The target was a DUF1330 domain-containing protein from Pseudomonadota: MKGYLVLDLAIKNLEEFLEYAERIPAQIEKHKGKYIVKGVVPEKIEGNWLPERLVVLEFASEKNAKEFLEDTESKKLFKLRHSSTKSNLIYAVGCE

The starting antibody Fv, with its heavy chain (HC) and light chain (LC) each numbered sequentially, was: VH: EVQLVQSGAEVKKPGESLKISCKGSGYTSDDPMMGWVRQMPGKGLEWMGIINPDTSKTRYSPSFQGQVTISADKSITTAYLQWSSLKASDTAMYYCARPDSDGDPTAHALWGQGTLVTVSS VL: DIVMTQTPLSSPVTLGQPASISCRSSQSLDVNLGLILLSWLQQRPGQPPRLLIYEASRRESGVPDRFSGSGAGTDFTLKISRVEAEDVGVYYCMQLRQHPYTFGGGTKVEIK

This is the structural model for those sequences.
């Protein structure tokens, strides 16, 4: 079963965010993930949810997604994201 | 509504000190950086430097490093630009600028009205 | 420092006709996650600068849709589809890719 991480974010500190943005792709690739929505400003169709930017990551398995989230180097980068953005992150299993 | 209000115009002589201010109001979240921009009479815009008001860390453009001091007082949402000894070549309009508090920091959407500094003997 | 070069220096335009302003950077302004750290500012006579476009193509709230930005990498364009009298002023590109932030030299748009 493929796994999905969905992230909405609003950048608050440009400098710290740039460091995060430069380094995080290597961690995603290390854990067999890839971008399928890469920081796009979404178009509102209905409802009250309107992210400033949307990221969707696809991982080859739930295990890969979990390992990405627990990786020590990933966690260092998550701290940069937390200090430089207002963001929400959720996980969902795919249909495969 | 977020606004940047700058202190009033100044007329000074060379060698005098000066501190001008930029006060923000209407903030709805933690605010990021505050920048200063110079515009000499009849000329374009020049980025002077920027401050993080939470940490007081500053970055100056090389031509302004050592020439001015940028500071902030987060408790009153105010940033400052100051000279210890003004020169006639400091005659210019000075703007503060920052991202909208609800907007993207890639956009310096908020600009003060400007402070005209005139330095003449 | 990233050098920003604007052309033309002056753009006299007939009212109601389009205007096009070019900006070139000495280094790429692209960042991962699709960010392009180029802004366009308008300065009307006697007024402070006003943000028009950020991230090369995103229009700031309240900016008329006759203003559009395009480009990536090192080459960027601001277009005004139908110039109005209120569009007279000087236009600047600005990069936020790295410190120090830098501006282009400006393009004066005027009605001929």
């Amino acid at each position: 079963m493929k796994g999905y991480l969905v992230l909405d974010l609003a950048i608050k500190n440009l400098e710290e965010f740039l460091e995060y943005a430069e380094r995080i792709p290597a961690q995603i690739e290390k854990h067999k993930g890839k971008y399928i929505v890469k920081g796009v400003v979404p178009e509102k169709i209905e409802g009250n949810w309107l992210p400033e930017r949307l990221v969707v990551l696809e991982f080859a398995s739930e295990k890969n997604a979990k390992e990405f989230l627990e990786d020590t180097e990933s966690k260092k980068l998550f701290k940069l994201r937390h200090s430089s953005t207002k963001s929400n992150l959720i996980y969902a299993v795919g249909c495969e | 509504e977020v606004q940047l209000v700058q202190s009033g115009a100044e007329v000074k002589k060379p060698g005098e000190s000066l501190k001008i201010s930029c006060k923000g109001s209407g903030y709805t979240s933690d605010d990021p950086m505050m920048g200063w921009v110079r515009q000499m009479p009849g000329k374009g815009l020049e980025w002077m430097g920027i401050i993080n008001p939470d940490t007081s860390k500053t970055r100056y453009s090389p031509s302004f490093q050592g020439q001015v001091t940028i500071s902030a007082d987060k408790s009153i949402t105010t940033a400052y630009l100051q000279w210890s000894s003004l020169k006639a070549s400091d005659t210019a309009m000075y703007y503060c600028a920052r991202p909208d508090s609800d907007g993207d920091p890639t956009a310096h959407a908020l600009w003060g009205q400007g402070t005209l500094v005139t330095v003449s003997s | 420092d990233i050098v920003m070069t604007q052309t033309p220096l002056s753009s006299p335009v007939t009212l109601g006709q389009p205007a096009s302003i070019s900006c070139r950077s000495s280094q790429s302004l692209d960042v991962n996650l699709g960010l392009i750290l180029l802004s366009w500012l308008q300065q009307r006579p006697g007024q402070p600068p006003r943000l028009l476009i950020y991230e090369a193509s995103r229009r700031e709230s309240g900016v008329p849709d006759r203003f559009s930005g395009s480009g990536a990498g090192t080459d960027f364009t601001l277009k005004i589809s139908r110039v109005e009298a209120e569009d007279v002023g000087v236009y600047y590109c600005m990069q936020l890719r790295q410190h120090p932030y830098t501006f282009g030299g400006g393009t004066k748009v005027e009605i001929k």

Every structure and every effect on binding described here came from a computer prediction, and none was measured.

We begin with LC Y101F, which left computed binding about the same. In CDR-L3, the tyrosine had only grazed target Leu14, and phenylalanine made no steady contact, so the hydroxyl seemed to matter little. The starting design stayed in place.

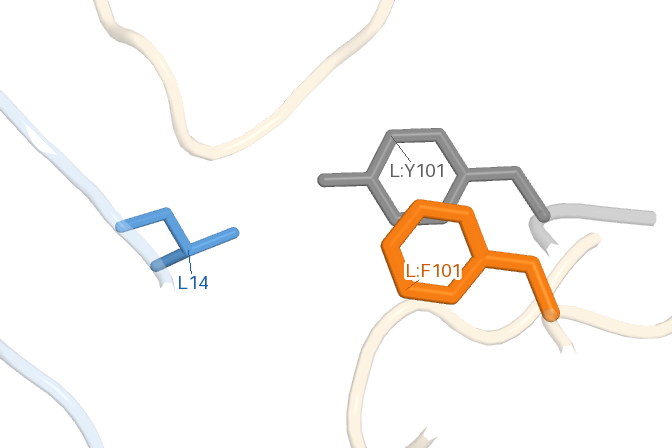
LC Y101F beside target Leu14, with the old side chain gray, the new one orange and the target's residues blue. Each close-up shows one of several predicted models, with close polar atoms joined by dashes; only those that persist from model to model count as bonds in the text.

With LC L33G, in CDR-L1, predicted affinity decreased. Leucine had nestled against target Phe17, Tyr35 and Lys38, whereas glycine merely brushed Lys38, and LC Leu35 lost its hold on target Ile11. Uncovering that aromatic patch was the likely cost, and leucine was retained.

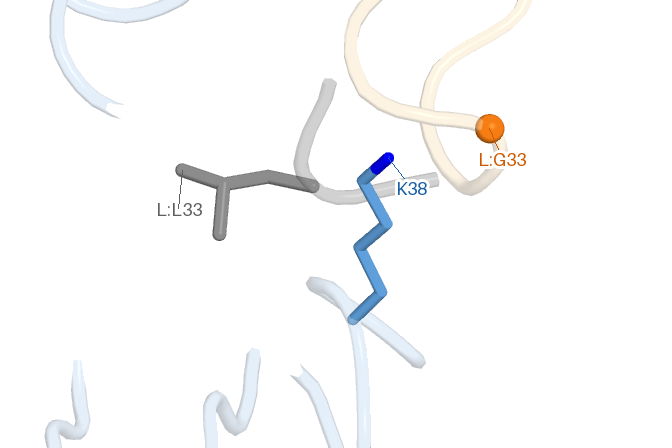
LC L33G near target Lys38, with the old binder laid onto the new pose.

Next door, LC G34S was predicted to be helpful. Glycine had hardly reached target Lys38, but serine hydrogen-bonded to its backbone, plausibly anchoring the loop. LC His99 also gained a hydrogen bond to target Glu15. This became the best design so far.

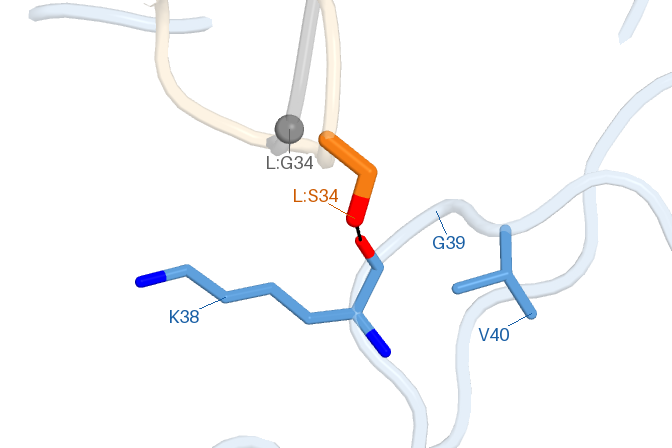
LC G34S with target Lys38, Gly39 and Val40.

A CDR-L3 candidate, LC R97L/H99K/Y101N, made no real difference to predicted affinity and was not kept. LC position 97 still skimmed target Leu18, 99 lost its hydrogen bond to target Glu15, and 101 fell out of contact. Salt bridges from HC Arg59 to target Glu15 and from HC Asp104 to target Arg53 also disappeared. A new hydrogen bond between the LC Leu33 backbone and target Arg53 may have compensated, but the contacts did not fully explain the tie.

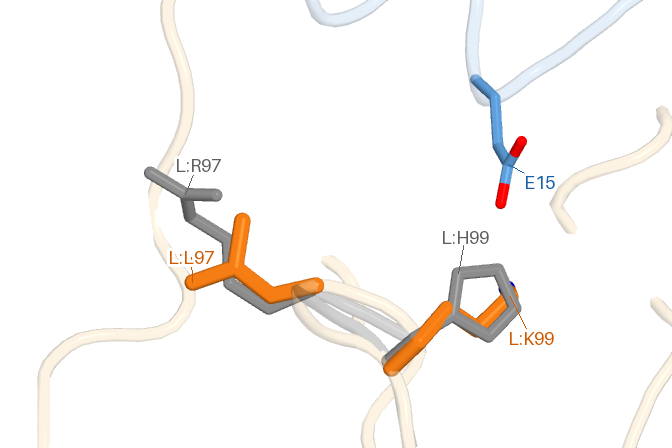
LC H99K and R97L, with target Glu15.

Over in CDR-H3, HC P105A sent computed binding up. Proline had rested on target Ile11, Lys12 and Leu14. Alanine stayed against Lys12 and formed a backbone-to-backbone hydrogen bond with Ile11. Proline has no amide hydrogen to donate, so replacing it probably let the loop pair with the target strand. HC Asp104 also bonded to the target's Ile11 backbone and HC Asp30 paired with its Lys12, although LC His99 lost its hydrogen bond. The change was carried forward.

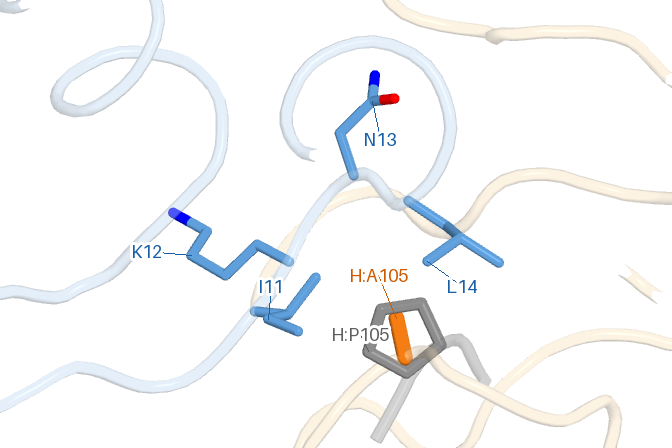
HC P105A alongside target Ile11, Lys12, Asn13 and Leu14.

LC L35V was predicted to be harmless, but brought no gain and was left out. The shorter CDR-L1 side chain kept target Phe17 while giving up Ile11 and Arg53. New contacts elsewhere, including a salt bridge from LC Arg58 to target Glu52, may have balanced the loss.

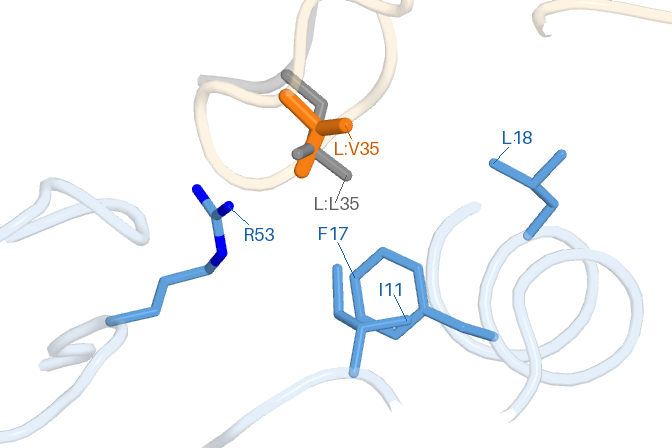
LC L35V among target Ile11, Phe17, Leu18 and Arg53.

When HC A105N was combined with LC E55W/Y101M, predicted affinity decreased sharply. HC Asn105 and LC Met101 made no steady contact, and CDR-H3 lost its hydrogen bonds to target Ile11. In CDR-L2, tryptophan lay against target Val41 and Arg53 but could not replace glutamate's salt bridge to that arginine. Either loss could have mattered, and the candidate was dropped.

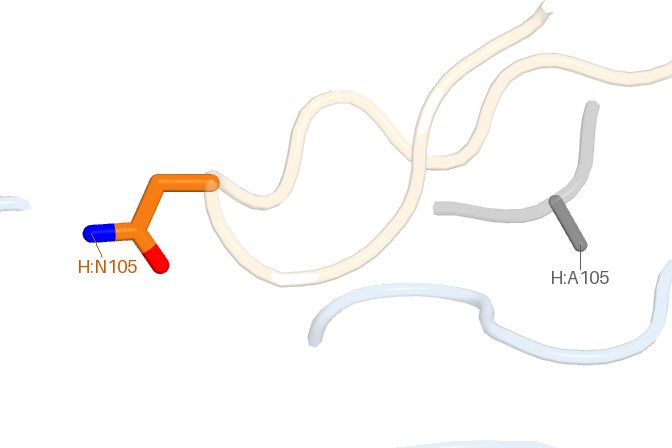
HC A105N, with the old binder laid onto the new pose and no target residue close enough to draw.

Computed binding held level with HC D31S. Neither residue at this CDR-H1 position steadily touched the target. Neighbouring HC Asp30 lost its salt bridge to target Lys12, which suggested that this pairing was dispensable. The change was not adopted.

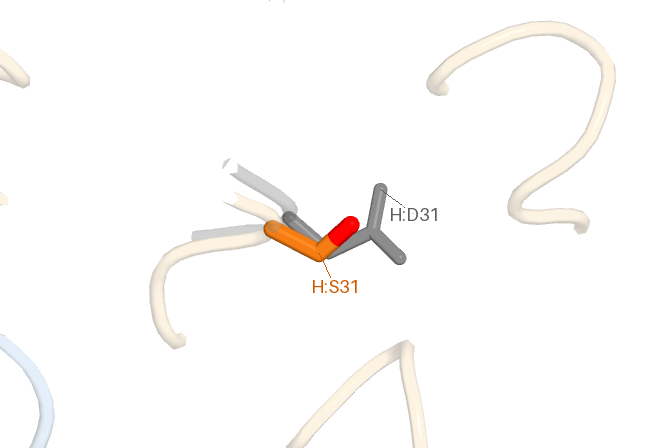
HC D31S, with no target residue close enough to draw.

HC A105W was predicted to be harmful. Tryptophan leaned on target Ile11 and Leu14, but the backbone pairing vanished, and HC Asp104 let go of target Ile11 and Arg53. The bulky ring presumably held the loop off the strand. Alanine stayed.

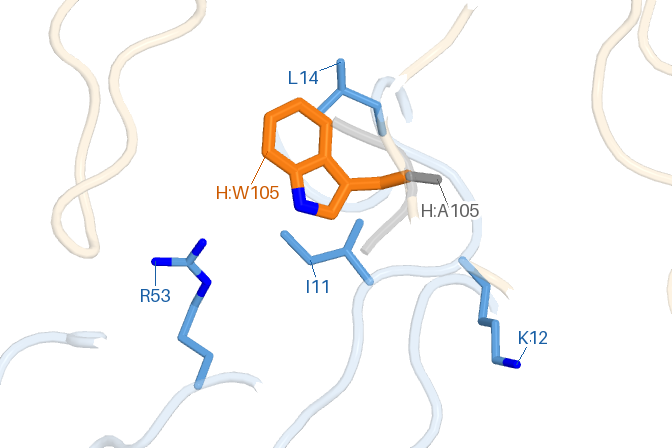
HC A105W with target Ile11, Lys12, Leu14 and Arg53.

For HC D104N together with LC V31A/H99L, predicted affinity increased. HC Asn104 gave up a salt bridge to target Arg53 and a hydrogen bond to Ile11, but removed a negative charge near target Glu52, which now paired with LC Arg58. LC Ala31 drew back from target Leu18, LC Leu99 lay against target Glu15 as histidine had, and LC Leu33 reached target Ala21. Reduced repulsion and closer seating were both plausible reasons, though no single change could be credited. All three entered the best design so far.

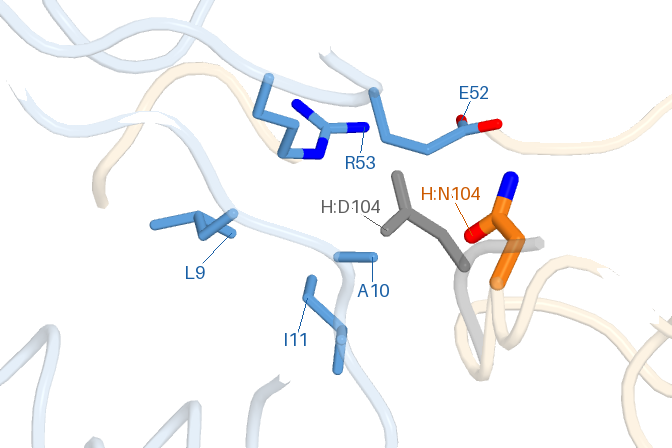
HC D104N with target Leu9, Ala10, Ile11, Glu52 and Arg53.

Computed binding went down with LC L33D. Aspartate touched target Phe17 and Gly39 but lost leucine's contacts with Ala21, Tyr35 and Lys38. Like glycine earlier, it seemed a poor cover for this largely nonpolar patch, and it was rejected.

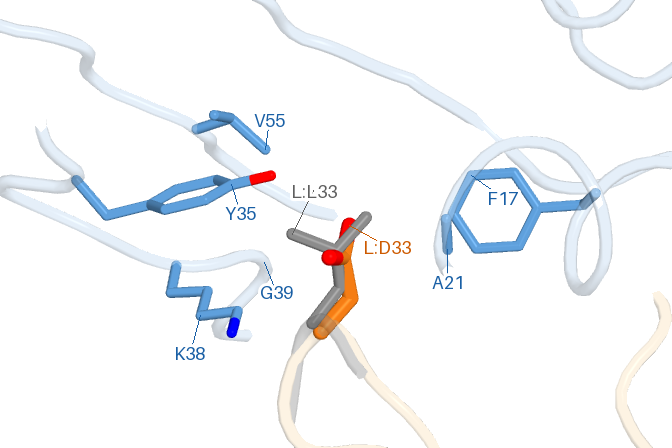
LC L33D among target Phe17, Ala21, Tyr35, Lys38, Gly39 and Val55.

LC L99F left predicted affinity essentially unchanged. Phenylalanine sat against target Glu15 just as leucine had, and the larger ring found no new partner. Leucine remained.

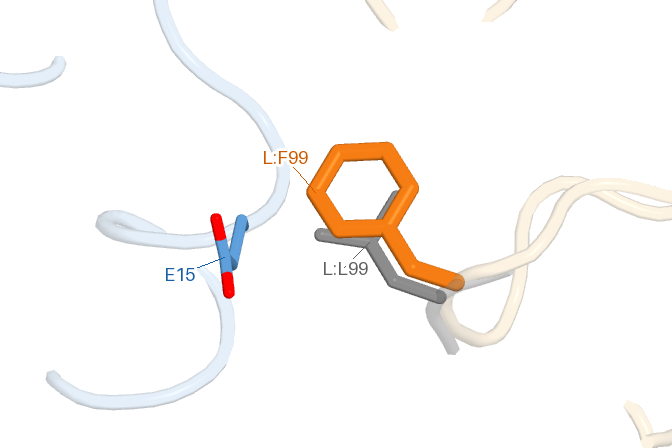
LC L99F beside target Glu15.

The candidate carrying HC M33D/R59S and LC E55Y was predicted to be very harmful and was discarded. HC position 33 traded packing on target Asn13 for a hydrogen bond. HC Ser59, in CDR-H2, lost the salt bridge to target Glu15, and LC Tyr55 touched target Arg53 without offering an opposite charge. Losing these charge pairs together was a likely cause, though the changes were not tested separately.

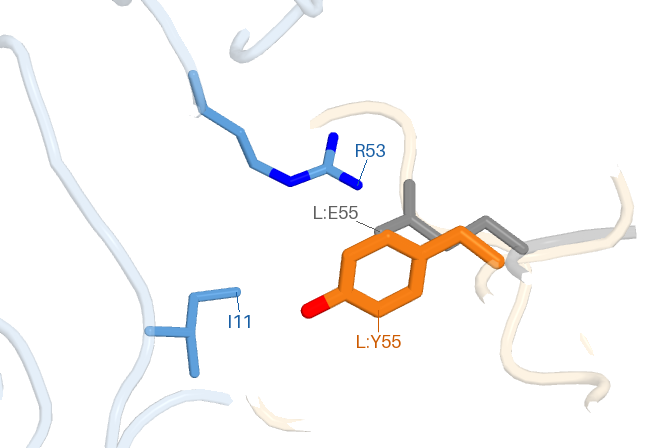
LC E55Y with target Ile11 and Arg53.

With HC N52F and LC N32L/S34G, computed binding went down steeply. HC Phe52 settled against target Asn13, and LC Leu32 against target Ala21 and Glu22. However, CDR-L1 lost its hydrogen bonds to the target backbone at Ala21 and Lys38, and HC Arg59 lost its salt bridge. The added packing apparently could not replace those polar anchors, and none of these changes was kept.

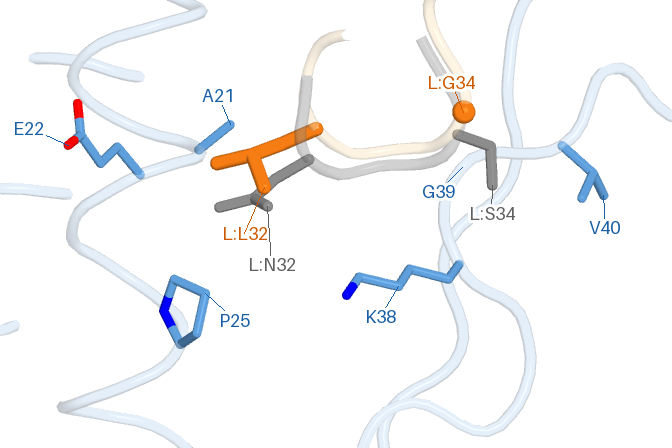
LC N32L/S34G with target Ala21, Glu22, Pro25, Lys38, Gly39 and Val40.

HC A105D was predicted to be harmless. Aspartate preserved the backbone hydrogen bond with target Ile11 and the packing on Ile11 and Lys12, so a charge seemed tolerable while the pairing survived. With nothing gained, alanine was retained.

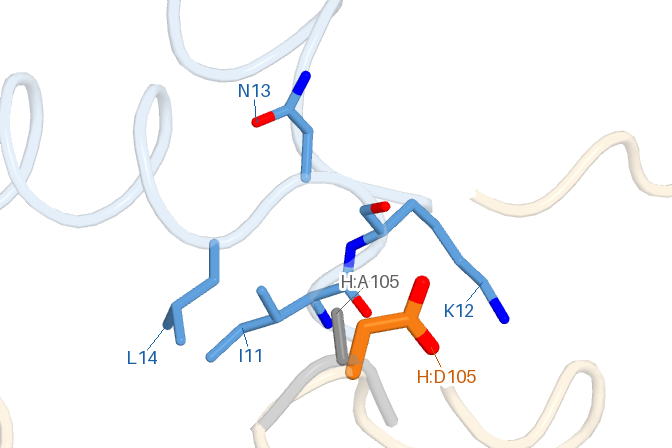
HC A105D alongside target Ile11, Lys12, Asn13 and Leu14.

At the same position, HC A105L decreased predicted affinity. Leucine still touched target Ile11 but lost the backbone bond and the contact with Lys12. As with tryptophan, bulk was the probable obstacle, and the change was set aside.

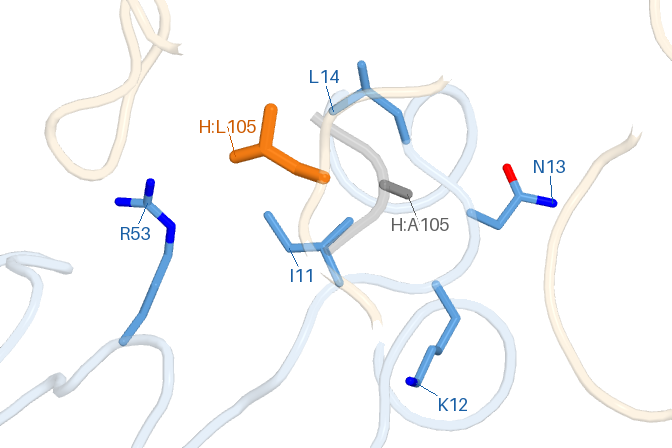
HC A105L with target Ile11, Lys12, Asn13, Leu14 and Arg53.

Combining HC G103D/A105L with LC L33D drove computed binding far down. HC Asp103 formed a salt bridge with target Arg53 but also approached the like-charged Glu52. HC Leu105 again lacked the backbone bond, and LC Asp33 held only target Phe17. Those two changes had each been predicted to be harmful alone, so their costs may have accumulated, while the role of HC G103D stayed unclear. This candidate was dropped.

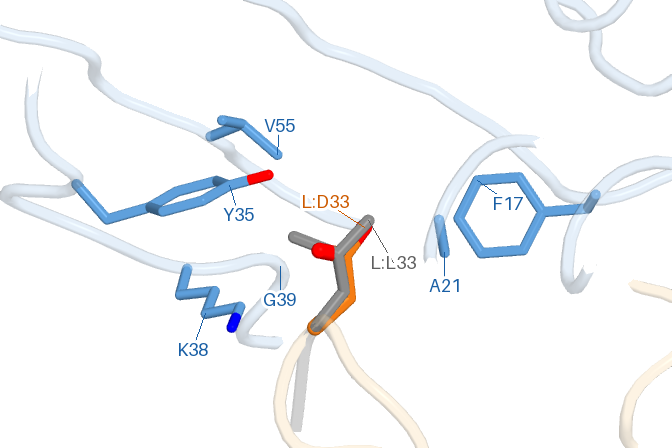
LC L33D in the combined candidate, with target Phe17, Ala21, Tyr35, Lys38, Gly39 and Val55.

The best design overall therefore carried HC D104N/P105A and LC V31A/G34S/H99L. Its predicted affinity was far above that of the start, and its interface was modelled with confidence. Its sequence was: VH: EVQLVQSGAEVKKPGESLKISCKGSGYTSDDPMMGWVRQMPGKGLEWMGIINPDTSKTRYSPSFQGQVTISADKSITTAYLQWSSLKASDTAMYYCARPDSDGNATAHALWGQGTLVTVSS VL: DIVMTQTPLSSPVTLGQPASISCRSSQSLDANLSLILLSWLQQRPGQPPRLLIYEASRRESGVPDRFSGSGAGTDFTLKISRVEAEDVGVYYCMQLRQLPYTFGGGTKVEIK

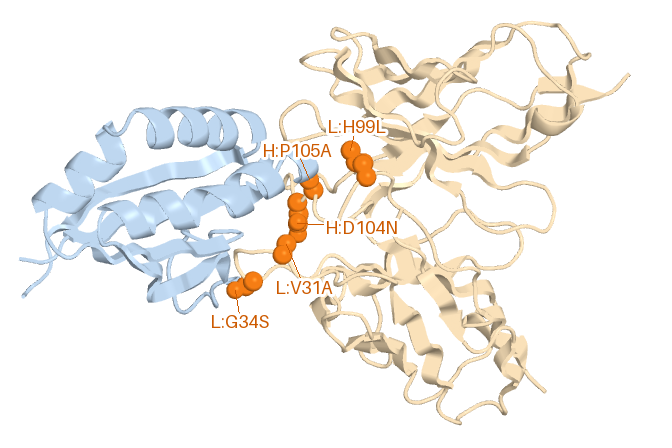
The whole final complex, with the target pale blue, the binder pale orange and the side chains that differ from the start as orange spheres.

So what did this target want from a binder? The predictions favored hydrogen bonds to its backbone. At HC 105, that meant a compact residue able to pair with target Ile11: alanine or aspartate served, although asparagine lost contact in a combined candidate. In CDR-L1, it meant serine at LC 34 for target Lys38 and, less certainly, asparagine at LC 32 for target Ala21. Between them, the predictions favored leucine at LC 33 over target Phe17 and Tyr35, while LC Leu35, Leu37 and Leu96 covered the nearby nonpolar surface.

Around that core, the best design paired HC Arg59 with target Glu15 and LC Glu55 with target Arg53, and placed a neutral HC 104 near target Glu52, though the evidence for these came only from combined changes. HC 31, LC 99 and LC 101 tolerated the single changes tried, and LC 35 accepted valine. The predictions argued against proline or bulky side chains at HC 105, against glycine or aspartate at LC 33, and against giving up several polar anchors at once, even in exchange for more packing.